Substitutions in a nanobody designed against a Gemella diphosphokinase

The starting design was a 124-residue nanobody modelled against 2-amino-4-hydroxy-6-hydroxymethyldihydropteridine diphosphokinase from Gemella, with all three CDR loops touching the target. Every structure and effect described here came from computational prediction, not measurement.

Target sequence: MIILALGTNIEPREQYLKDALAKIEDNNLKIILESSIYETPAWGGVADQNFLNMCIEIETELEAYELLDTVQKIELELGRVRKEHWGNRTIDIDIITFNDLAFNDERLIVPHKFIHDRNFVLAPLVEMYGSIEVAGKNIKESLEKITEPISIYKEKL

Starting design: EVQLLESGGGEVQPGGSLRLSCAASGFTFSYSTMSWYRQAPGKQREWVSIILSIGVTDYAESVKGRFTISRDNAKNTLYLQMSSLRAEDTAVYYCARDERSGGGGLWGPPKLYWGQGTLVTVKP

The two are predicted to dock like this:
Amino acid sequence: MIILALGTNIEPREQYLKDALAKIEDNNLKIILESSIYETPAWGGVADQNFLNMCIEIETELEAYELLDTVQKIELELGRVRKEHWGNRTIDIDIITFNDLAFNDERLIVPHKFIHDRNFVLAPLVEMYGSIEVAGKNIKESLEKITEPISIYKEKL
Amino acid sequence: EVQLLESGGGEVQPGGSLRLSCAASGFTFSYSTMSWYRQAPGKQREWVSIILSIGVTDYAESVKGRFTISRDNAKNTLYLQMSSLRAEDTAVYYCARDERSGGGGLWGPPKLYWGQGTLVTVKP
Repeated sequence: MIILALGTNIEPREQYLKDALAKIEDNNLKIILESSIYETPAWGGVADQNFLNMCIEIETELEAYELLDTVQKIELELGRVRKEHWGNRTIDIDIITFNDLAFNDERLIVPHKFIHDRNFVLAPLVEMYGSIEVAGKNIKESLEKITEPISIYKEKL
Repeated sequence: EVQLLESGGGEVQPGGSLRLSCAASGFTFSYSTMSWYRQAPGKQREWVSIILSIGVTDYAESVKGRFTISRDNAKNTLYLQMSSLRAEDTAVYYCARDERSGGGGLWGPPKLYWGQGTLVTVKP
């Protein structure tokens, strides 16, 4: 189970997500399942607008580090903006899990260390898979513990 | 600890060239995305160029065709070759490491490590 999380907070937010999904497929990353689009509040002092987030499951013959290189290239092609004071980005694509493998080095931390602390990851995953274990914890139980606001922005792009 | 030391700045006439260097230590340079930023007096720091660990590059529109970013992973050194310099290129130039892995970005504030900068002055 190879899961990517996508997020954006710079308009046009929907279009950045659509473009990212298209580039993922253009790079021979087969999308086999996708969540609804969720919206979460902007972080004070870090981001200017509410985030849109989704998760997808993909199939690929790439190794984890090759997948990392590919998603970073896609982010760059979509005009990722680097500003010291403003953490605004056009699109972020993060590897959440890579099958049953674990990576914990300077390049890659997988499974993602914050999966069970973020409703914008857990809500999409519970939608996609229900009450399963990911990275050693039940995702539905973890989601029930989070009280921060989240809503469905759009069910399908 | 991450250390970034810029050098190569100086005064230059319009149309001239300079090569900036950034010596990096305290992290695995070959795995890192590296960037150049600049800050003109009284202005916000702005992005100039980026190079991924795999060598893919991009540039701000204002410097395309005039600036070339490169890296030497064996020497842990980032470069910015600047040519056709203009008065508006006058700024302190900063080397930056973008701390982003498969888990960065939306999970918390972005974290950039900065050098002290090197001054480039293009005379009017």

Residues are numbered sequentially along each chain, not by an antibody scheme. In CDR1, Thr28 hydrogen-bonded to target Glu106 and Tyr31 lay against target Arg107. CDR2 covered a target helix, with Ile50, Leu52 and Asp58 around target Leu76 and Ile54 beside target Asp69. In CDR3, Asp98 and Arg100 formed salt bridges with target Arg82 and Glu75, respectively, Leu106 reached target Gly7 and Asp92, and Trp107 sat among target His112, Arg118, Phe120 and Val121. Each step made one substitution in the parent sequence, meaning the best design up to that point.

Step 1 made T57A in CDR2, where the threonine only grazed target Leu76. The variant ranked better and became the parent sequence. Alanine stayed just as peripheral, while binder Asp98 gained a salt bridge to target Arg89 and binder Gly103 lost a backbone hydrogen bond to target His112. A smaller side chain may have let the loop settle more comfortably, but the local contacts did not explain the gain.

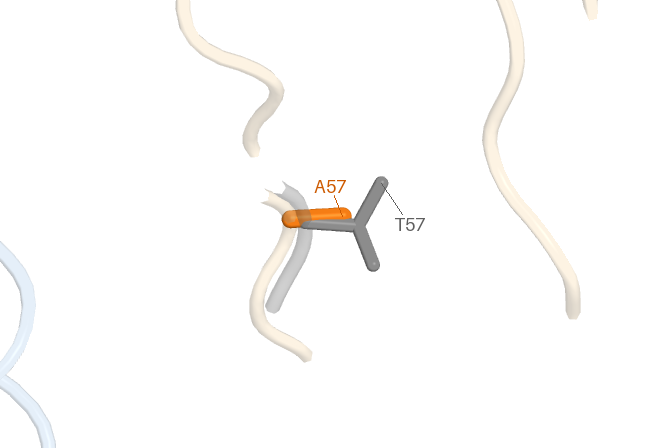
T57A is shown with the old side chain gray and the new one orange; target residues, blue in other close-ups, are too distant to be drawn. The close-ups each come from a single predicted structure, whose polar contacts are dashed; only those that persist from model to model count as bonds in the text.

Step 2, L52H, changed a CDR2 leucine that rested on Gln72, Lys73 and Leu76 of the target helix. It was predicted to destabilize the complex greatly and was not kept. The variant could not be placed reliably on the target, so its contacts were unknown. A polar ring probably made a poor partner for target Leu76 and the nonpolar stems of its neighbours.

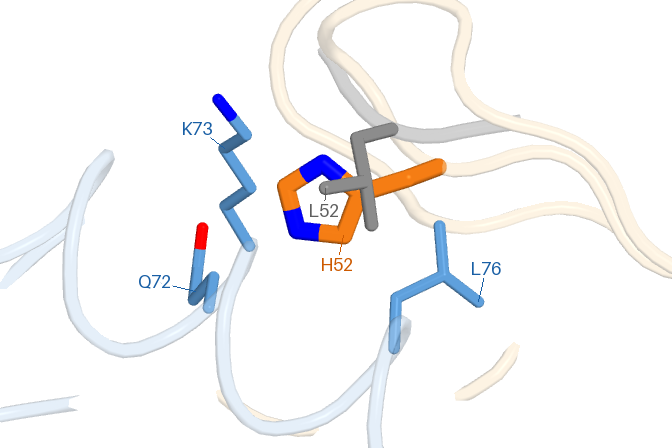
L52H is shown with target Gln72, Lys73 and Leu76.

Step 3 reversed a CDR3 charge with R100E. In the parent sequence, this arginine lay near the similarly charged target Arg89. The substitution ranked worse, and arginine stayed. Glutamate formed a salt bridge with target Arg89 but also came close to target Glu75. In a region carrying both kinds of charge, the new repulsion may have outweighed the new attraction.

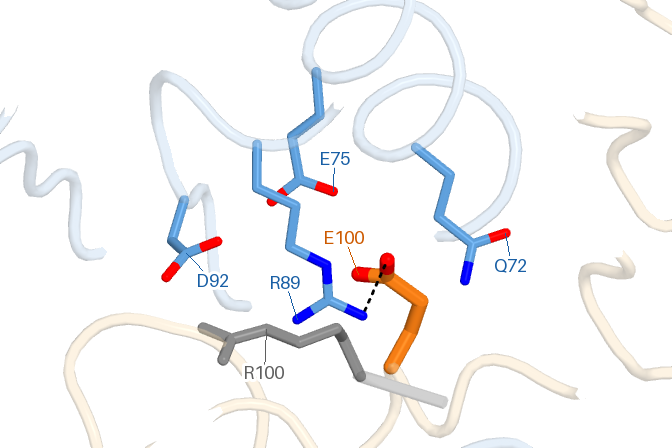
R100E is shown among target Gln72, Glu75, Arg89 and Asp92.

Step 4, D98E, lengthened the CDR3 acid that paired with target Arg89. This was predicted to boost binding greatly, and it was carried forward. Glu98 had no consistent target partner in this model, and binder Leu106 lost contact with target Phe120, so the contacts did not account for the improvement. The extra methylene may have given the carboxylate more freedom or suited the loop's shape.

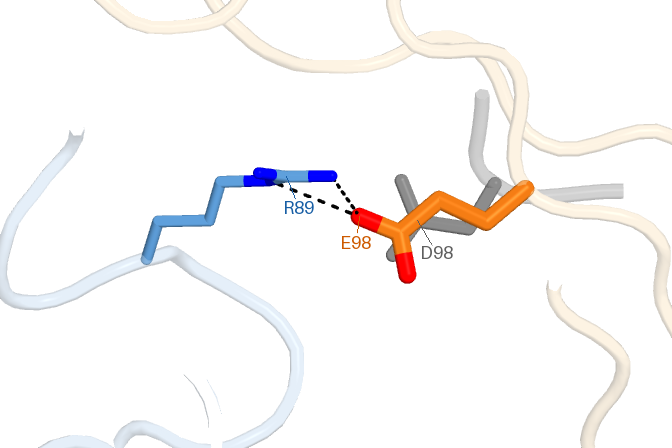
D98E is shown beside target Arg89.

Step 5 introduced S53Y in CDR2, where serine made only glancing contact with target Asp69. The result ranked far worse than the parent sequence and was dropped. Tyrosine merely brushed target Asp69 and Arg107, and binder Arg97 lost its salt bridge to target Glu106. The ring apparently found no pocket to fill, and its bulk may have disturbed the nearby interface.

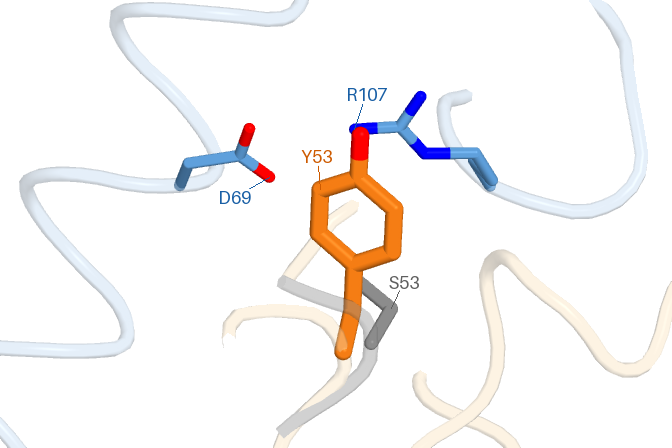
S53Y is shown with target Asp69 and Arg107.

Step 6, L52Y, put an aromatic ring in place of the leucine lying against target Gln72 and Leu76. Binding was predicted to diminish sharply, so leucine was retained. No dependable bound arrangement emerged. Tyrosine offers plenty of nonpolar surface, but it may have been too long and rigid for the space against the helix.

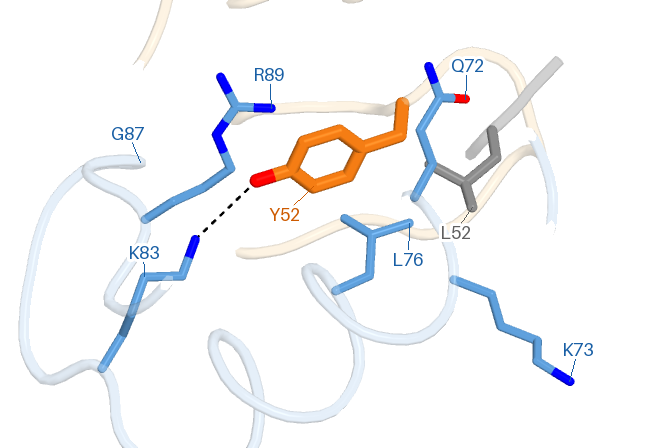
L52Y is shown with target residues including Gln72, Lys73 and Leu76.

Step 7 made L52S, shortening the same side chain over target Gln72 and Leu76. It ranked far worse and was set aside. Serine scarcely reached target Leu76, and binder Asp58 also lost contact with that residue, although binder Ser101 gained a backbone hydrogen bond to target His112. The likely cost was the loss of hydrophobic cover over the helix.

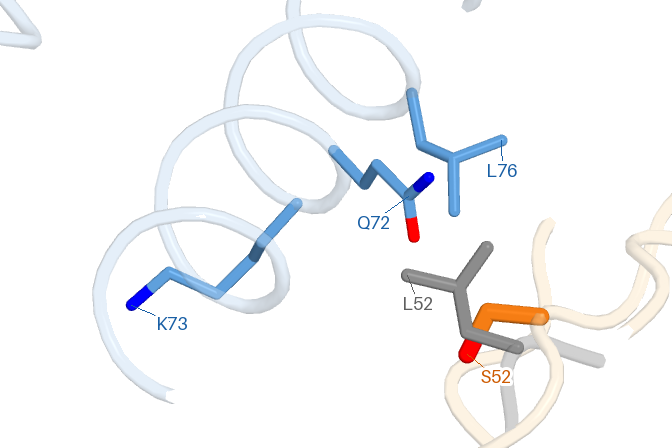
L52S is shown facing target Gln72, Lys73 and Leu76.

Step 8 was W107F in CDR3. The tryptophan hydrogen-bonded to target Asp94 and His112 and nestled among target Ile96, His112, Phe114, Arg118, Phe120 and Val121. Predicted binding was essentially unchanged, and the parent sequence kept tryptophan. Phenylalanine gave up the hydrogen bonds and the contact with target Ile96 but preserved the rest, suggesting that aromatic filling of this pocket mattered more than the indole's hydrogen bonding.

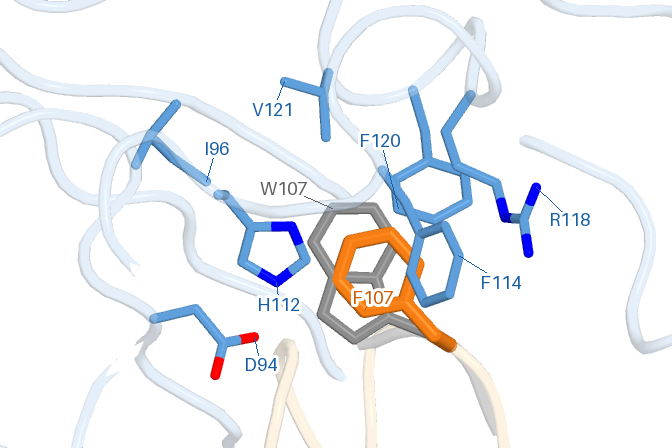
W107F is shown among target Asp94, Ile96, His112, Phe114, Arg118, Phe120 and Val121.

Step 9, Y31W, enlarged the CDR1 ring that leaned on target Arg107. The substitution was predicted to stabilize the complex and joined the parent sequence. Tryptophan covered target Glu106 as well as Arg107, and its broader face plausibly fitted this loop better. More distant changes may also have contributed: binder Trp47 and Ile50 now met target Val81, and binder Leu106 exchanged target Leu6 for Phe120.

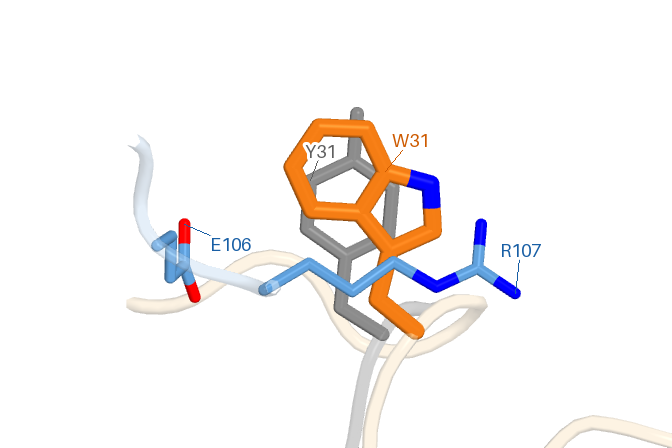
Y31W is shown with target Glu106 and Arg107.

Step 10 repeated L52Y with binder Trp31 in place and the leucine touching target Gln72, Lys73 and Leu76. The variant ranked far worse and was discarded. Once again the binder had no trustworthy placement, which suggested that the change in CDR1 had done nothing to make room for a ring against the helix.

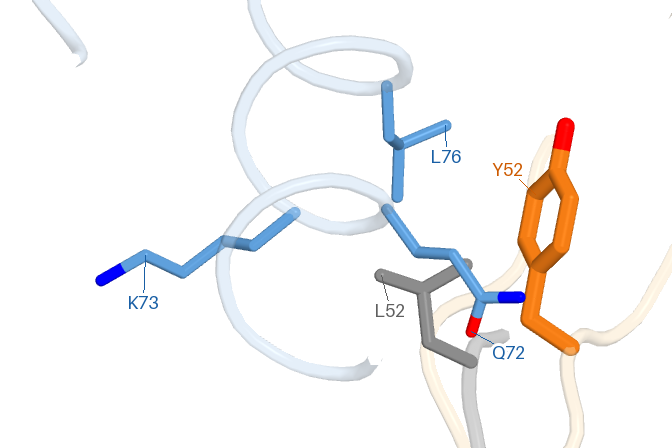
L52Y is shown beside target Gln72, Lys73 and Leu76.

Step 11, L52N, swapped that leucine, still against target Gln72, Lys73 and Leu76, for an amide of similar size. It was predicted to destabilize the complex severely, and the parent sequence stood. The binder's position was too uncertain to assign contacts. Because asparagine roughly matches leucine's branched shape, the result pointed to a need for nonpolar character as well as suitable size.

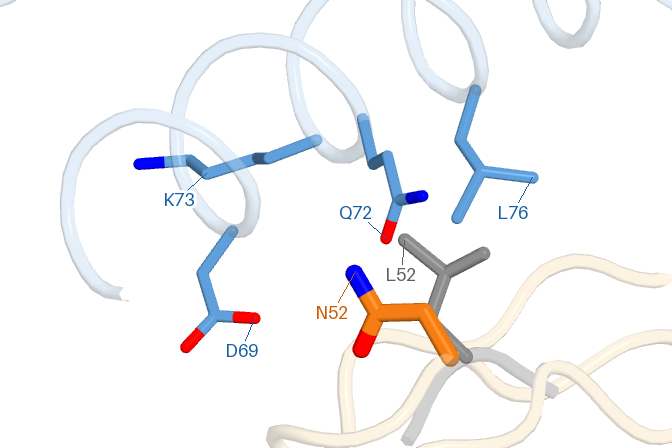
L52N is shown with target Asp69, Gln72, Lys73 and Leu76.

Step 12 made A57L, where alanine lay at the fringe of target Leu76. Leucine ranked worse and was not adopted. It made no fuller contact with that residue. Binder Gly102 and Trp107 gained hydrogen bonds to target His112 as Ser101 lost its own, while binder Trp47 left target Val81 and binder Arg100 lost a salt bridge to target Asp92. Taken with the threonine comparison, this suggested a preference for a small side chain.

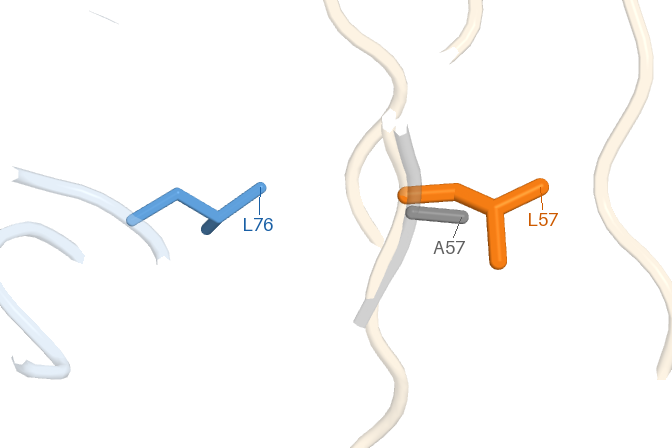
A57L is shown near target Leu76.

Step 13, F27H, altered a CDR1 phenylalanine that lightly touched target Glu106. Histidine was predicted to diminish binding, so phenylalanine remained. The new side chain had no persistent target contact, neighbouring Thr28 lost its hydrogen bonds to target Glu106, and binder Trp47 parted from target Val81. Phenylalanine here commonly supports the fold of CDR1, so it may have served mainly to position Thr28.

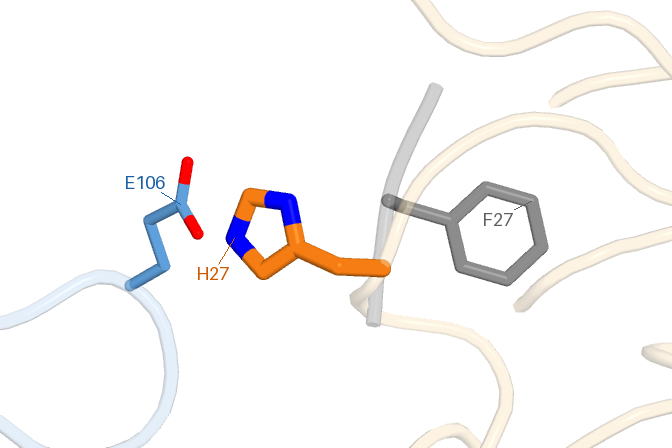
F27H is shown with target Glu106, the old binder overlaid on the new pose.

Step 14 restored the shorter acid with E98D. By now, binder Glu98 formed a salt bridge with target Arg80. The reversion ranked far worse, and glutamate was kept. Aspartate paired with target Arg89 instead. Binder Arg100 gained a hydrogen bond to the backbone of target Ile93, but binder Trp47 and Ile50 lost target Val81, and binder Val56 lost target Lys73. Both directions of the swap thus favored glutamate, perhaps because its reach allowed a better overall seating.

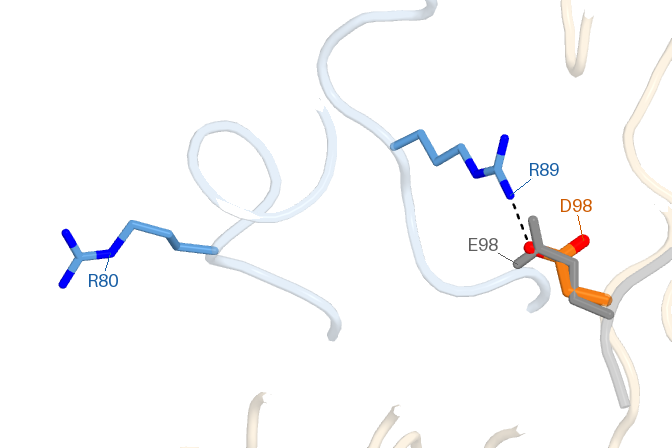
E98D is shown with target Arg80 and Arg89.

Step 15, G102L, added a side chain to a CDR3 glycine whose backbone hydrogen-bonded to that of target Ile109. The change was predicted to destabilize the complex and went no further. Leucine met target Phe114, but the backbone bond disappeared, as did binder Arg100's salt bridge to target Asp92 and the packing on target Val81. New contacts elsewhere, including binder Val56 on target Leu76, did not compensate. Glycine probably permitted a close backbone approach that leucine hindered.

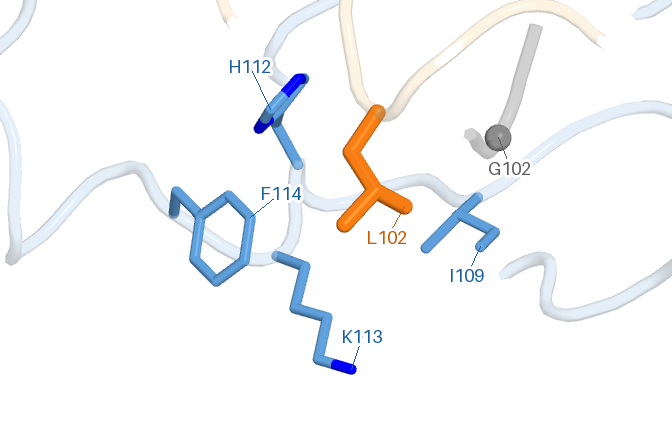
G102L is shown with target Ile109, His112, Lys113 and Phe114, the old binder overlaid on the new pose.

Step 16 made P110W at a CDR3 proline resting on target Arg89. This ranked worse, leaving the parent sequence unchanged. Tryptophan kept that contact, and binder Leu106 gained target Leu6 and Gly7. However, binder Ser101, Gly102 and Gly105 lost their hydrogen bonds to target His112, Ile109 and Asp94, respectively. Proline's constrained backbone may have held the loop in register for those bonds.

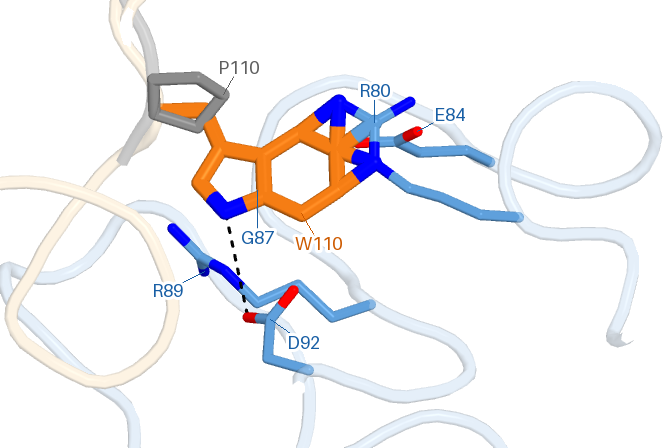
P110W is shown with target Arg80, Glu84, Gly87, Arg89 and Asp92.

Step 17, L112D, placed an acid where a CDR3 leucine lay against target Trp86. It was predicted to diminish binding greatly and was not retained. Aspartate still touched that tryptophan, but the binder shifted, and its Ile50, Val56 and Arg97 lost target Val81, Lys73 and Glu106, respectively. A short, strongly hydrated carboxylate was probably a poor substitute for leucine against an aromatic surface.

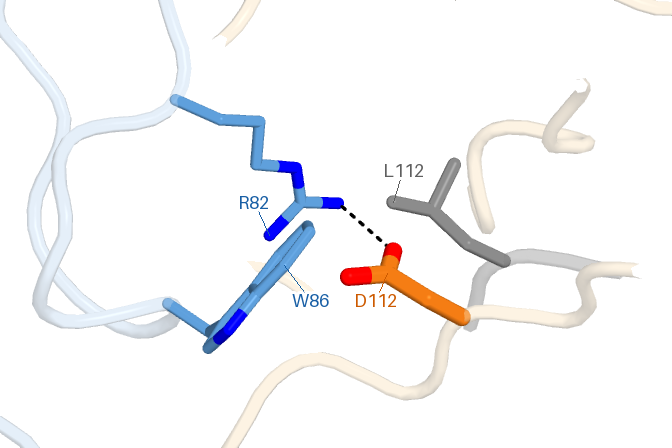
L112D is shown with target Arg82 and Trp86.

The best design overall was the one from step 9, carrying Y31W+T57A+D98E. It ranked far better than the starting design, and its interface was predicted with confidence.

Final design: EVQLLESGGGEVQPGGSLRLSCAASGFTFSWSTMSWYRQAPGKQREWVSIILSIGVADYAESVKGRFTISRDNAKNTLYLQMSSLRAEDTAVYYCAREERSGGGGLWGPPKLYWGQGTLVTVKP

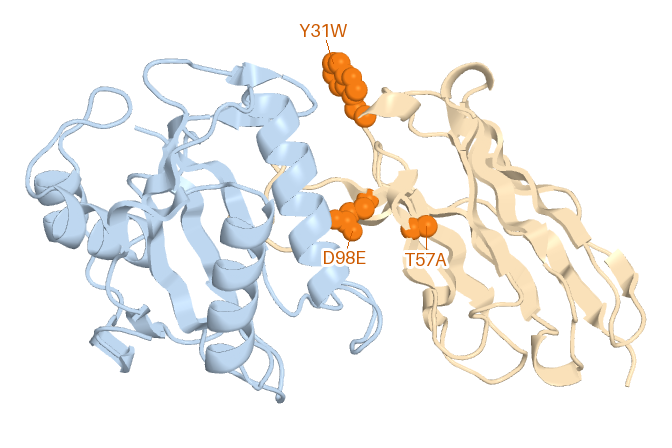
The final complex is shown with the target pale blue, the binder pale orange and the side chains changed by Y31W+T57A+D98E as orange spheres.

The predictions favored a binder that covered the target's nonpolar patches with well-fitted side chains. That meant leucine at binder position 52 against the helix around target Leu76, leucine at 112 against target Trp86, and tryptophan over tyrosine at 31 across target Glu106 and Arg107. At binder position 107, either tryptophan or phenylalanine suited the pocket lined by target His112, Phe114 and Val121. Among the binder's charged residues, glutamate was strongly preferred to aspartate at 98, near target Arg80, and arginine was preferred to glutamate at 100, where it paired with target Glu75, Asp92 and Asp94 in the final model.

The predictions also favored keeping the binder residues that probably shaped the loops: Phe27, Gly102 and Pro110, with small side chains at 53 and 57. The changes to avoid were polar or aromatic replacements at 52, acids at 100 or 112, and added bulk at 53, 57, 102 or 110, even where the larger side chain offered a new contact.